Biochemist: Which surface of the target does this minibinder cover?

Structural biologist: A patch of helices and loops on an ACB domain-containing protein from Trypanosomatidae, where lysines and arginines lie among hydrophobic side chains. All the structures and binding changes here are computed, not measured.

Biochemist: The target sequence is: MMSKEENHVPSDEFEHYEKFIGDKKTRPNMSLQQKIEIYGLWCVAVRGKCTQPKPSRLRPIVYGKWLAWKKYEHLDKDKARKMFVEHAKKILGKSKL

The 63-residue starting binder is: MSIDEITARVVQAMRDHADWYGDEEDARREGRVLIRWFLRENGYKEITDELVERILERVMAAL

Structure prediction before any mutation:
Amino acid sequence: MMSKEENHVPSDEFEHYEKFIGDKKTRPNMSLQQKIEIYGLWCVAVRGKCTQPKPSRLRPIVYGKWLAWKKYEHLDKDKARKMFVEHAKKILGKSKL
Amino acid sequence: MSIDEITARVVQAMRDHADWYGDEEDARREGRVLIRWFLRENGYKEITDELVERILERVMAAL
């Protein structure tokens, strides 16, 4: 149990980036790596550990989405929310300079 | 599986998961990944960029 640094992300900030990334009109272009990171973090942030069985490899996009979720399933929900927002900000170019 | 069938399978997968990619550039990137996946799954040993791009053009025309 780690409580040294605050992993809490306000609900409205998470929802803001969730909506922005999820909306086709506002969603940025993302590399495959960025898609895996964003989708996997989102899954854990919303759902927690991956509870879905391994999909058929005959459905490669479904399989790829499952792998992304599995990659981050070890994270606490709060940490996944924080990382999601951090990654979303970087992708959208909202990083502070 | 033939090249024609692979092309059809890639088109279907991309239509079923339109939410996974954004604009045309992104769709092309995902299309190449799927094309290579289906070629490999069907025993094609020499998967050249030229072959992939030829299939991709057919995929994009069908979307």

What happens when binder Glu30 goes to Asp?

Structural biologist: That is predicted to be beneficial. The starting design has no reliable placement on the target, whereas Asp30, in the binder's second helix, rests against target Leu32 and forms a salt bridge with target Lys35. The shorter side chain may hold the same charge at a better distance. This variant becomes the current lead.

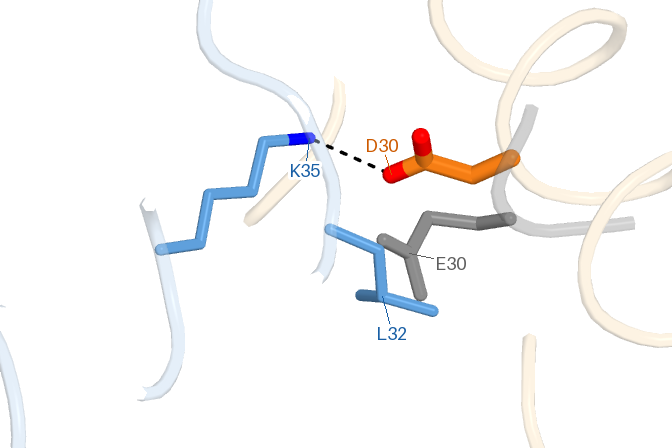
Glu30 to Asp beside target Leu32 and Lys35, with the old side chain gray, the new one orange and target residues blue. In every panel, a dashed line is a polar contact in that particular model; the text follows the consensus of the predictions, so the two can differ.

Biochemist: And His17 to Phe, in the binder's first helix?

Structural biologist: It is predicted to be deleterious. His17 lies against target Ile61, but with Phe the binder's placement becomes uncertain. An aromatic ring alone seems insufficient; histidine's size or polar nitrogens may matter.

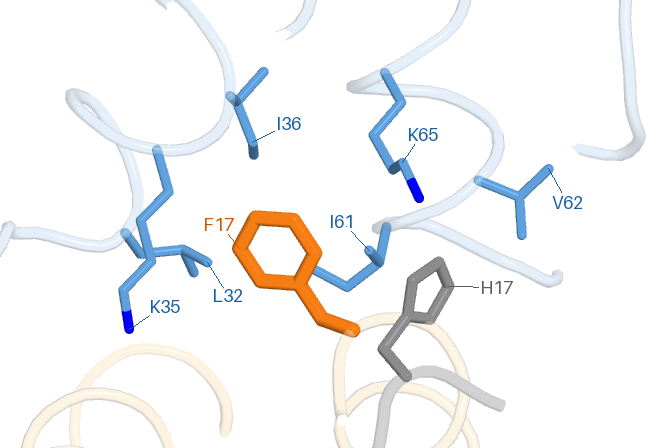
His17 to Phe, with target residues including Ile61, Val62 and Lys65.

Biochemist: What about Ala18 to Leu, next along that helix?

Structural biologist: This mutation is also predicted to be deleterious. Ala18 only grazes target Lys24, and the Leu variant has no dependable docking arrangement. So slight a contact doesn't explain the loss.

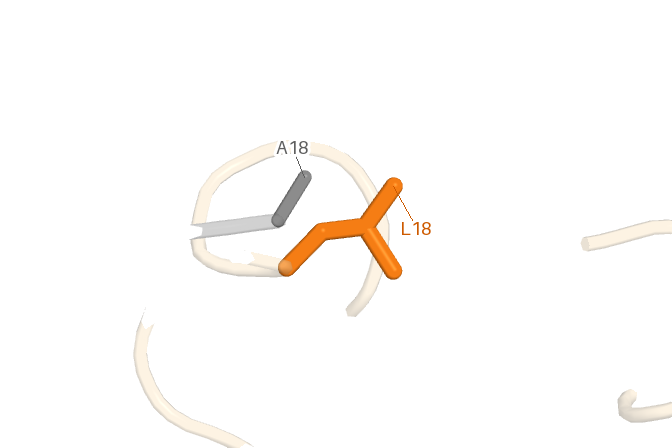
Ala18 to Leu, with no target residue near enough to draw.

Biochemist: How does Tyr21 to Glu fare, in the binder's connecting loop?

Structural biologist: It is predicted to be strongly deleterious. Tyr21 brushes target Lys24, Arg27, Lys35 and Ile61, while Glu leaves the complex poorly defined. Nearby positive charges apparently don't guarantee that an acid can replace a ring.

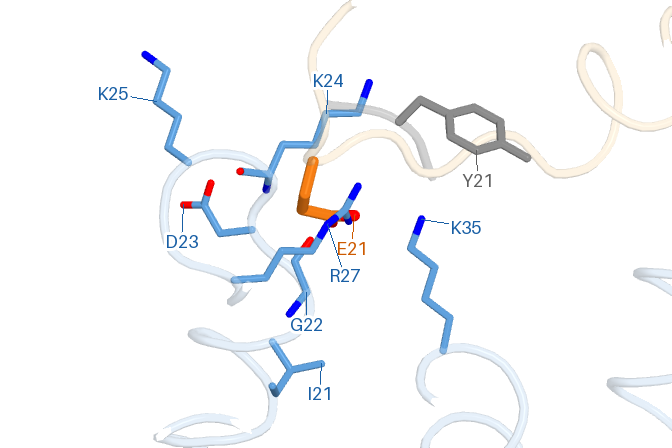
Tyr21 to Glu laid onto the earlier design's pose, near target Lys24, Arg27 and Lys35.

Biochemist: What does Asp30 to Tyr do?

Structural biologist: That is predicted to be strongly deleterious too. Asp30 touches target Leu32 and pairs with target Lys35; with Tyr, no trustworthy pose emerges. Lost charge and added bulk could both contribute.

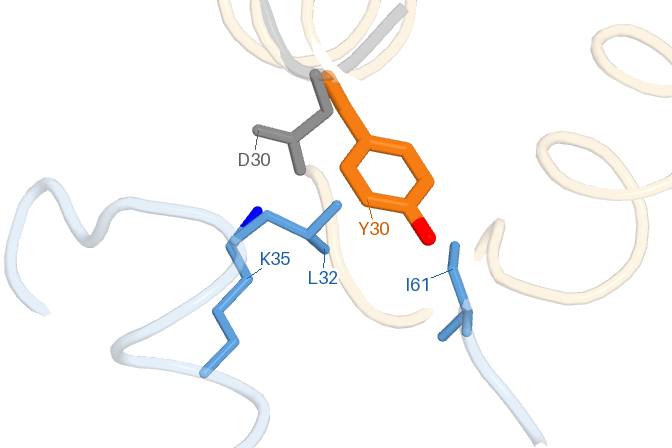
Asp30 to Tyr laid onto the earlier design's pose, with target Leu32, Lys35 and Ile61.

Biochemist: And binder His17 to Gln?

Structural biologist: Gln is predicted to be highly deleterious. Histidine's contact with target Ile61 gives way to an uncertain placement. Since neither a flexible polar amide nor the Phe ring substitutes, the site may favor histidine's combination of compact ring and polarity.

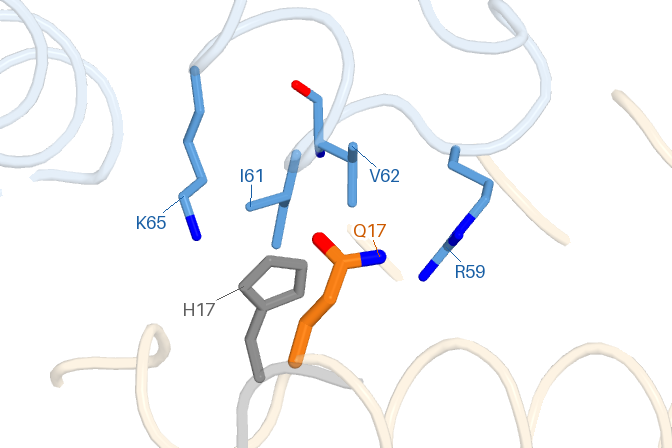
His17 to Gln, with target Arg59, Ile61, Val62 and Lys65.

Biochemist: What about Ala13 to Glu, in the first helix?

Structural biologist: This one is predicted to be beneficial. Ala13 scarcely reaches target Ile61. Glu13 lies along the target's Arg59, Pro60 and Ile61, forming a salt bridge with the arginine and a hydrogen bond to the Ile61 backbone. Its reach and carboxylate plausibly allow both.

Binder Trp37 also gains a hydrogen bond to the target's Arg57 backbone and packing against target Tyr63, though binder Arg9 and Leu34 lose contact with target Leu58 and Leu32, respectively. Glu13 joins Asp30 in the current lead.

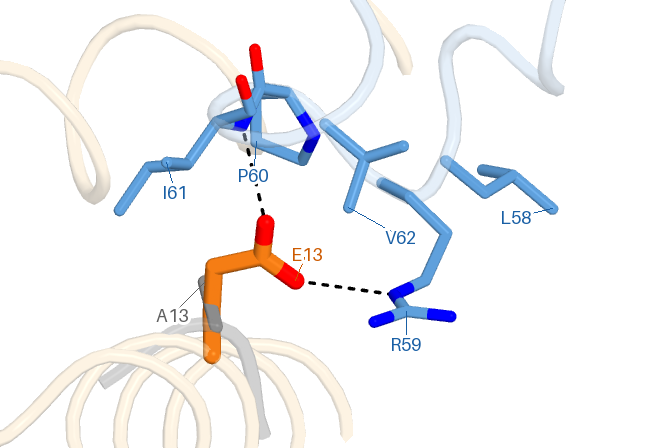
Ala13 to Glu, with target Leu58 through Val62.

Biochemist: How does binder Tyr21 to Asp compare?

Structural biologist: It is predicted to be deleterious. In the current lead, Tyr21 makes a backbone hydrogen bond to target Lys24. Asp instead packs against that lysine and forms a salt bridge, and binder Leu34 regains target Leu32. However, binder Trp20 loses its packing against target Leu32 and Lys35 and its backbone hydrogen bond to the latter. Disturbing that neighbor may cost more than the new charge pair provides.

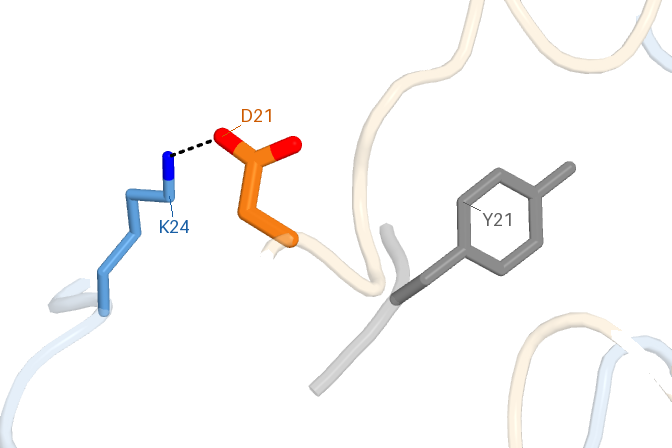
Tyr21 to Asp near target Lys24, with the old binder laid onto the new pose.

Biochemist: And Met1 to Tyr, at the binder's amino terminus?

Structural biologist: The swap is predicted to be deleterious. Either residue merely skims target Leu58, so the contacts offer no explanation.

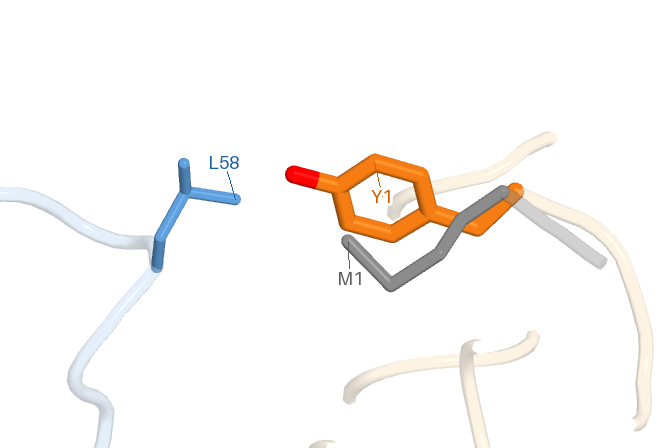
Met1 to Tyr, with target Leu58.

Biochemist: What happens with Gly22 to Asn, in the binder's loop?

Structural biologist: Asn is predicted to be beneficial. Gly22 hardly meets target Arg27. Asn22 packs against it and hydrogen bonds to the target's Arg27 and Asn29, and to the backbone of its Arg27 and Pro28. An amide both donates and accepts hydrogen bonds, which likely suits this polar target loop.

Binder Asp26 picks up target Asn29 and binder Leu34 regains target Leu32, while binder Phe38 loses target Leu58. Asn22 is carried forward.

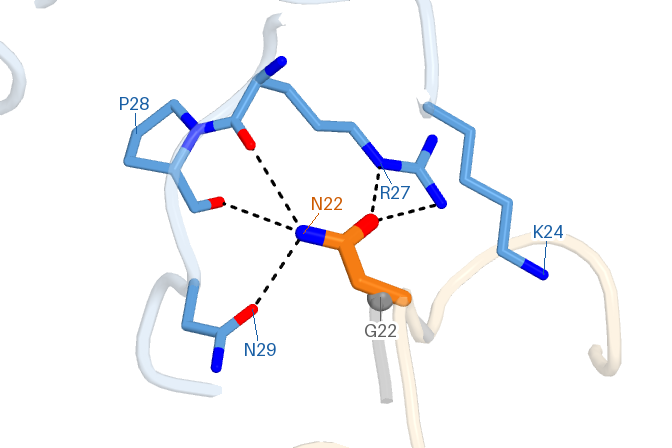
Gly22 to Asn, with target Lys24, Arg27, Pro28 and Asn29.

Biochemist: And its neighbor, Asp23 to Pro?

Structural biologist: That is predicted to be strongly deleterious. Asp23 has only a glancing contact with target Asn29, and Pro has no consistent one. Nearby, binder Tyr21 loses its backbone hydrogen bond to target Lys24, and binder Asn22 loses its hydrogen bonds to target Arg27. Proline restricts the backbone, so it may bend the loop away from those partners.

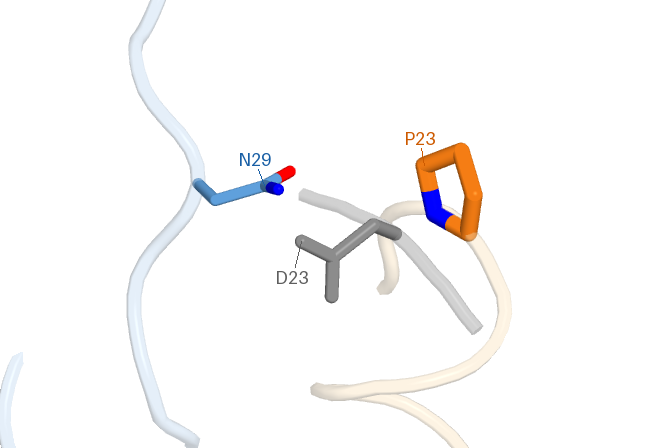
Asp23 to Pro near target Asn29, with the old binder laid onto the new pose.

Biochemist: What about Asn42 to Gly, in the second helix?

Structural biologist: It is predicted to be beneficial, and the current lead takes it on. Neither residue keeps any contact with the target. Elsewhere, binder Phe38 recovers target Leu58, while binder Leu34 loses target Leu32. The effect may be indirect; the contacts don't settle the cause.

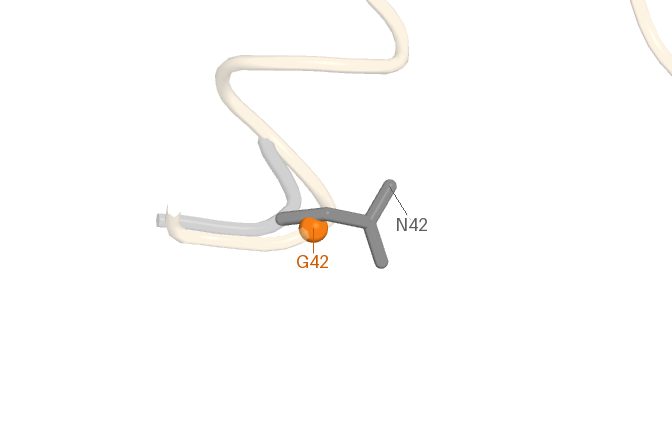
Asn42 to Gly, with no target residue near enough to draw.

Biochemist: How does Asp30 to Val fare?

Structural biologist: Val is predicted to be highly deleterious. By now, Asp30 hydrogen bonds to the target's Leu32 backbone, besides packing against that residue and pairing with target Lys35. Val only brushes target Lys35 and Ile61, and its side chain can make neither polar interaction.

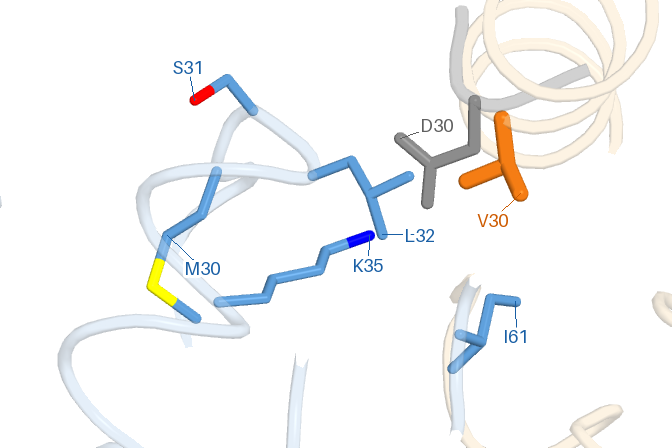
Asp30 to Val, with target residues including Leu32, Lys35 and Ile61.

Biochemist: And Arg29 to His, beside it in the binder?

Structural biologist: This mutation is predicted to be neutral, so the current lead stays. Arg29 lightly touches target Asn29, Met30 and Ser31, while His holds no lasting contact. Binder Asp23 gains a hydrogen bond to target Asn29 as binder Asp30 loses its bond to the target's Leu32 backbone, perhaps an even trade.

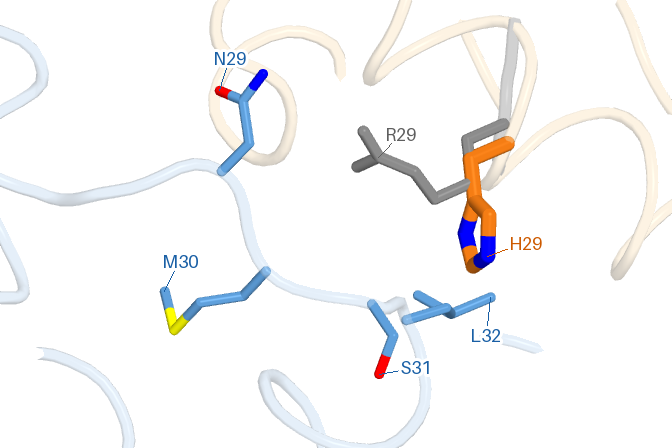
Arg29 to His, with target Asn29 through Leu32.

Biochemist: What does Trp37 to Glu do, in the same helix?

Structural biologist: It is predicted to be strongly deleterious. Trp37 spreads across target Arg57, Pro60 and Tyr63 and hydrogen bonds to that arginine's backbone. Glu just grazes the proline, probably for lack of the indole's broad face and hydrogen bond donor. Binder Glu41 also loses its salt bridge with target Arg57, and binder Glu13 its packing against target Ile61.

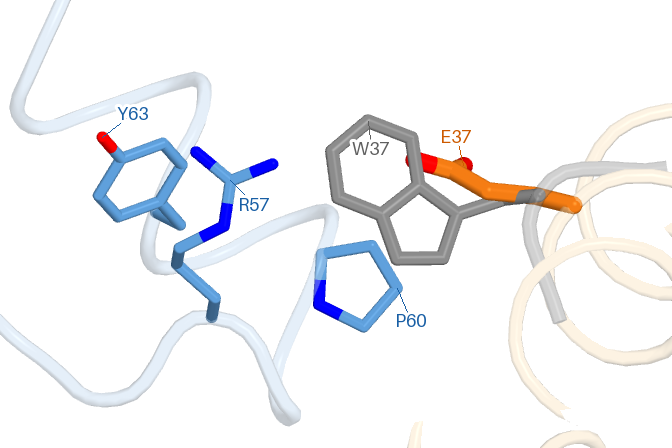
Trp37 to Glu, with target Arg57, Pro60 and Tyr63.

Biochemist: And binder Glu13 to Val?

Structural biologist: That too is predicted to be strongly deleterious. Val keeps packing against target Pro60 and Ile61, but loses the contact and salt bridge with target Arg59 and the backbone hydrogen bond. Binder Arg29 gains contact with target Ser31. Taken with Ala, this suggests that position 13 needs the carboxylate as well as packing.

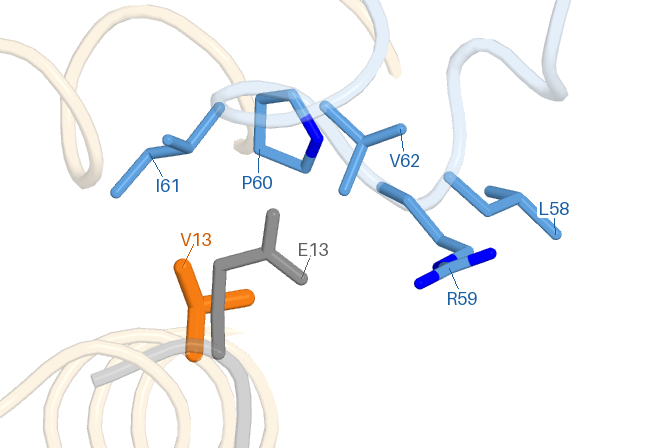
Glu13 to Val, with target Leu58 through Val62.

Biochemist: What about Asp16 to Trp, a turn along the first helix?

Structural biologist: Trp is predicted to be highly deleterious there. Asp16 also forms a salt bridge with target Arg59, and the variant cannot be placed with confidence. Replacing a small acid with a large ring removes that pairing and may crowd the site.

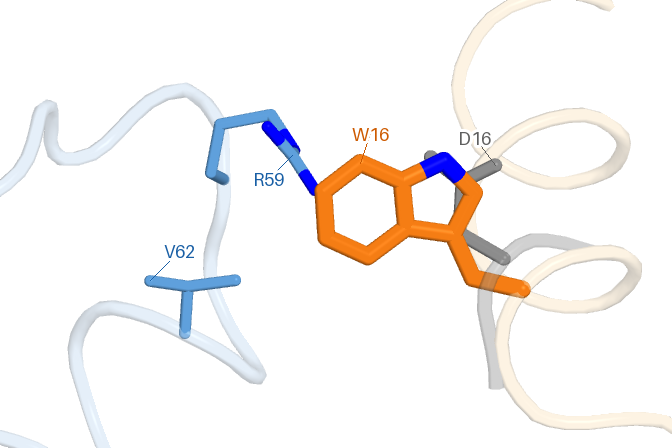
Asp16 to Trp laid onto the earlier design's pose, with target Arg59 and Val62.

Biochemist: How does Asp30 to Leu come out?

Structural biologist: It is predicted to be deleterious. Leu settles against target Leu32 and Ile61, which may partly offset losing aspartate's salt bridge and hydrogen bond. Binder Ala18 gains a backbone hydrogen bond to target Lys24, but binder Glu13 loses its salt bridge with target Arg59.

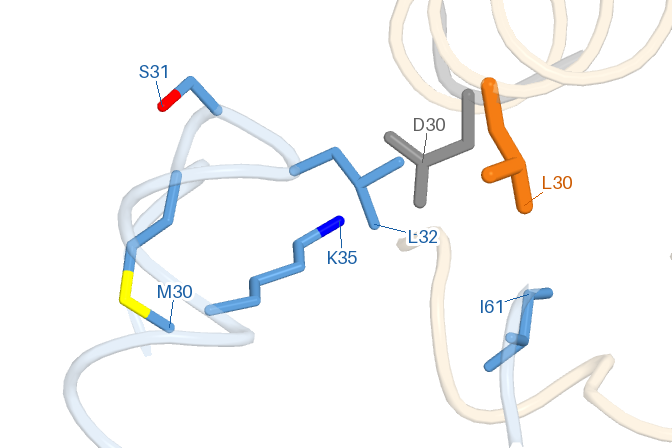
Asp30 to Leu, with target residues including Leu32, Lys35 and Ile61.

Biochemist: And Asp30 to Ser?

Structural biologist: Ser is predicted to be strongly deleterious. It only skims target Leu32 and Lys35, without aspartate's hydrogen bond or salt bridge. Being small and polar appears insufficient; the position seems to favor a negative charge at aspartate's reach.

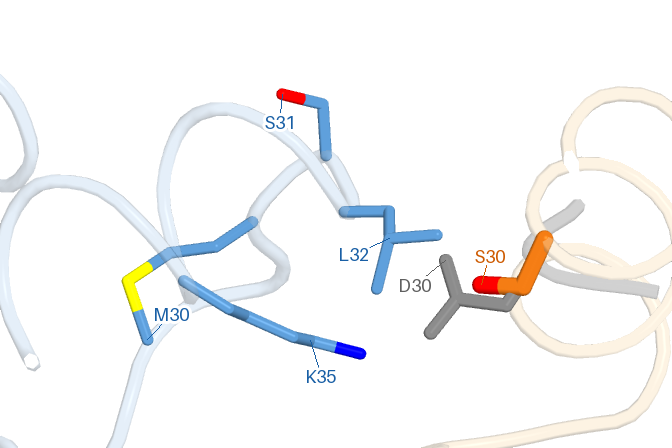
Asp30 to Ser, with target Met30, Ser31, Leu32 and Lys35.

Biochemist: Which design ranks highest overall?

Structural biologist: The one combining Glu30 to Asp, Ala13 to Glu, Gly22 to Asn and Asn42 to Gly. It is predicted to be far better than the start, with a confidently modelled interface.

Its sequence is: MSIDEITARVVQEMRDHADWYNDEEDARRDGRVLIRWFLREGGYKEITDELVERILERVMAAL

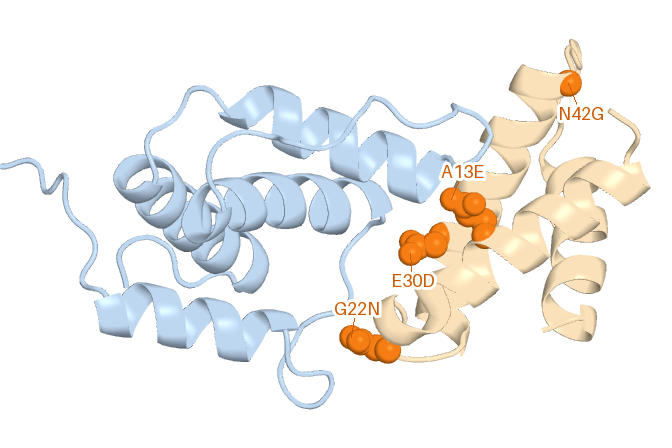
The whole final complex, target pale blue and binder pale orange, with side chains that differ from the start as orange spheres.

Biochemist: So what does this target want from a binder?

Structural biologist: The predictions favor well-placed acids around a hydrophobic center. Binder Glu13 and Asp16 pair with target Arg59, binder Asp26 and Asp30 with target Lys35, and binder Glu41 with target Arg57. The acids at 13 and 30 also hydrogen bond to the target's backbone, as does the amide of binder Asn22.

For packing, they favor binder Trp37 over target Arg57, Pro60 and Tyr63, and binder His17 against target Ile61. The binder's Trp20, Val33, Leu34 and Phe38 together cover target Leu32, Ile36, Leu58, Pro60 and Ile61, although no variant tests them directly.

They disfavor removing the acids at binder positions 13, 16 and 30, lengthening Asp30, replacing His17 or Trp37, and putting proline at 23, leucine at 18 or tyrosine at 1. Acids at 21 and 37 also fare poorly, so even on this basic surface, negative charge seems to help only where it reaches a partner and preserves the key packing nearby.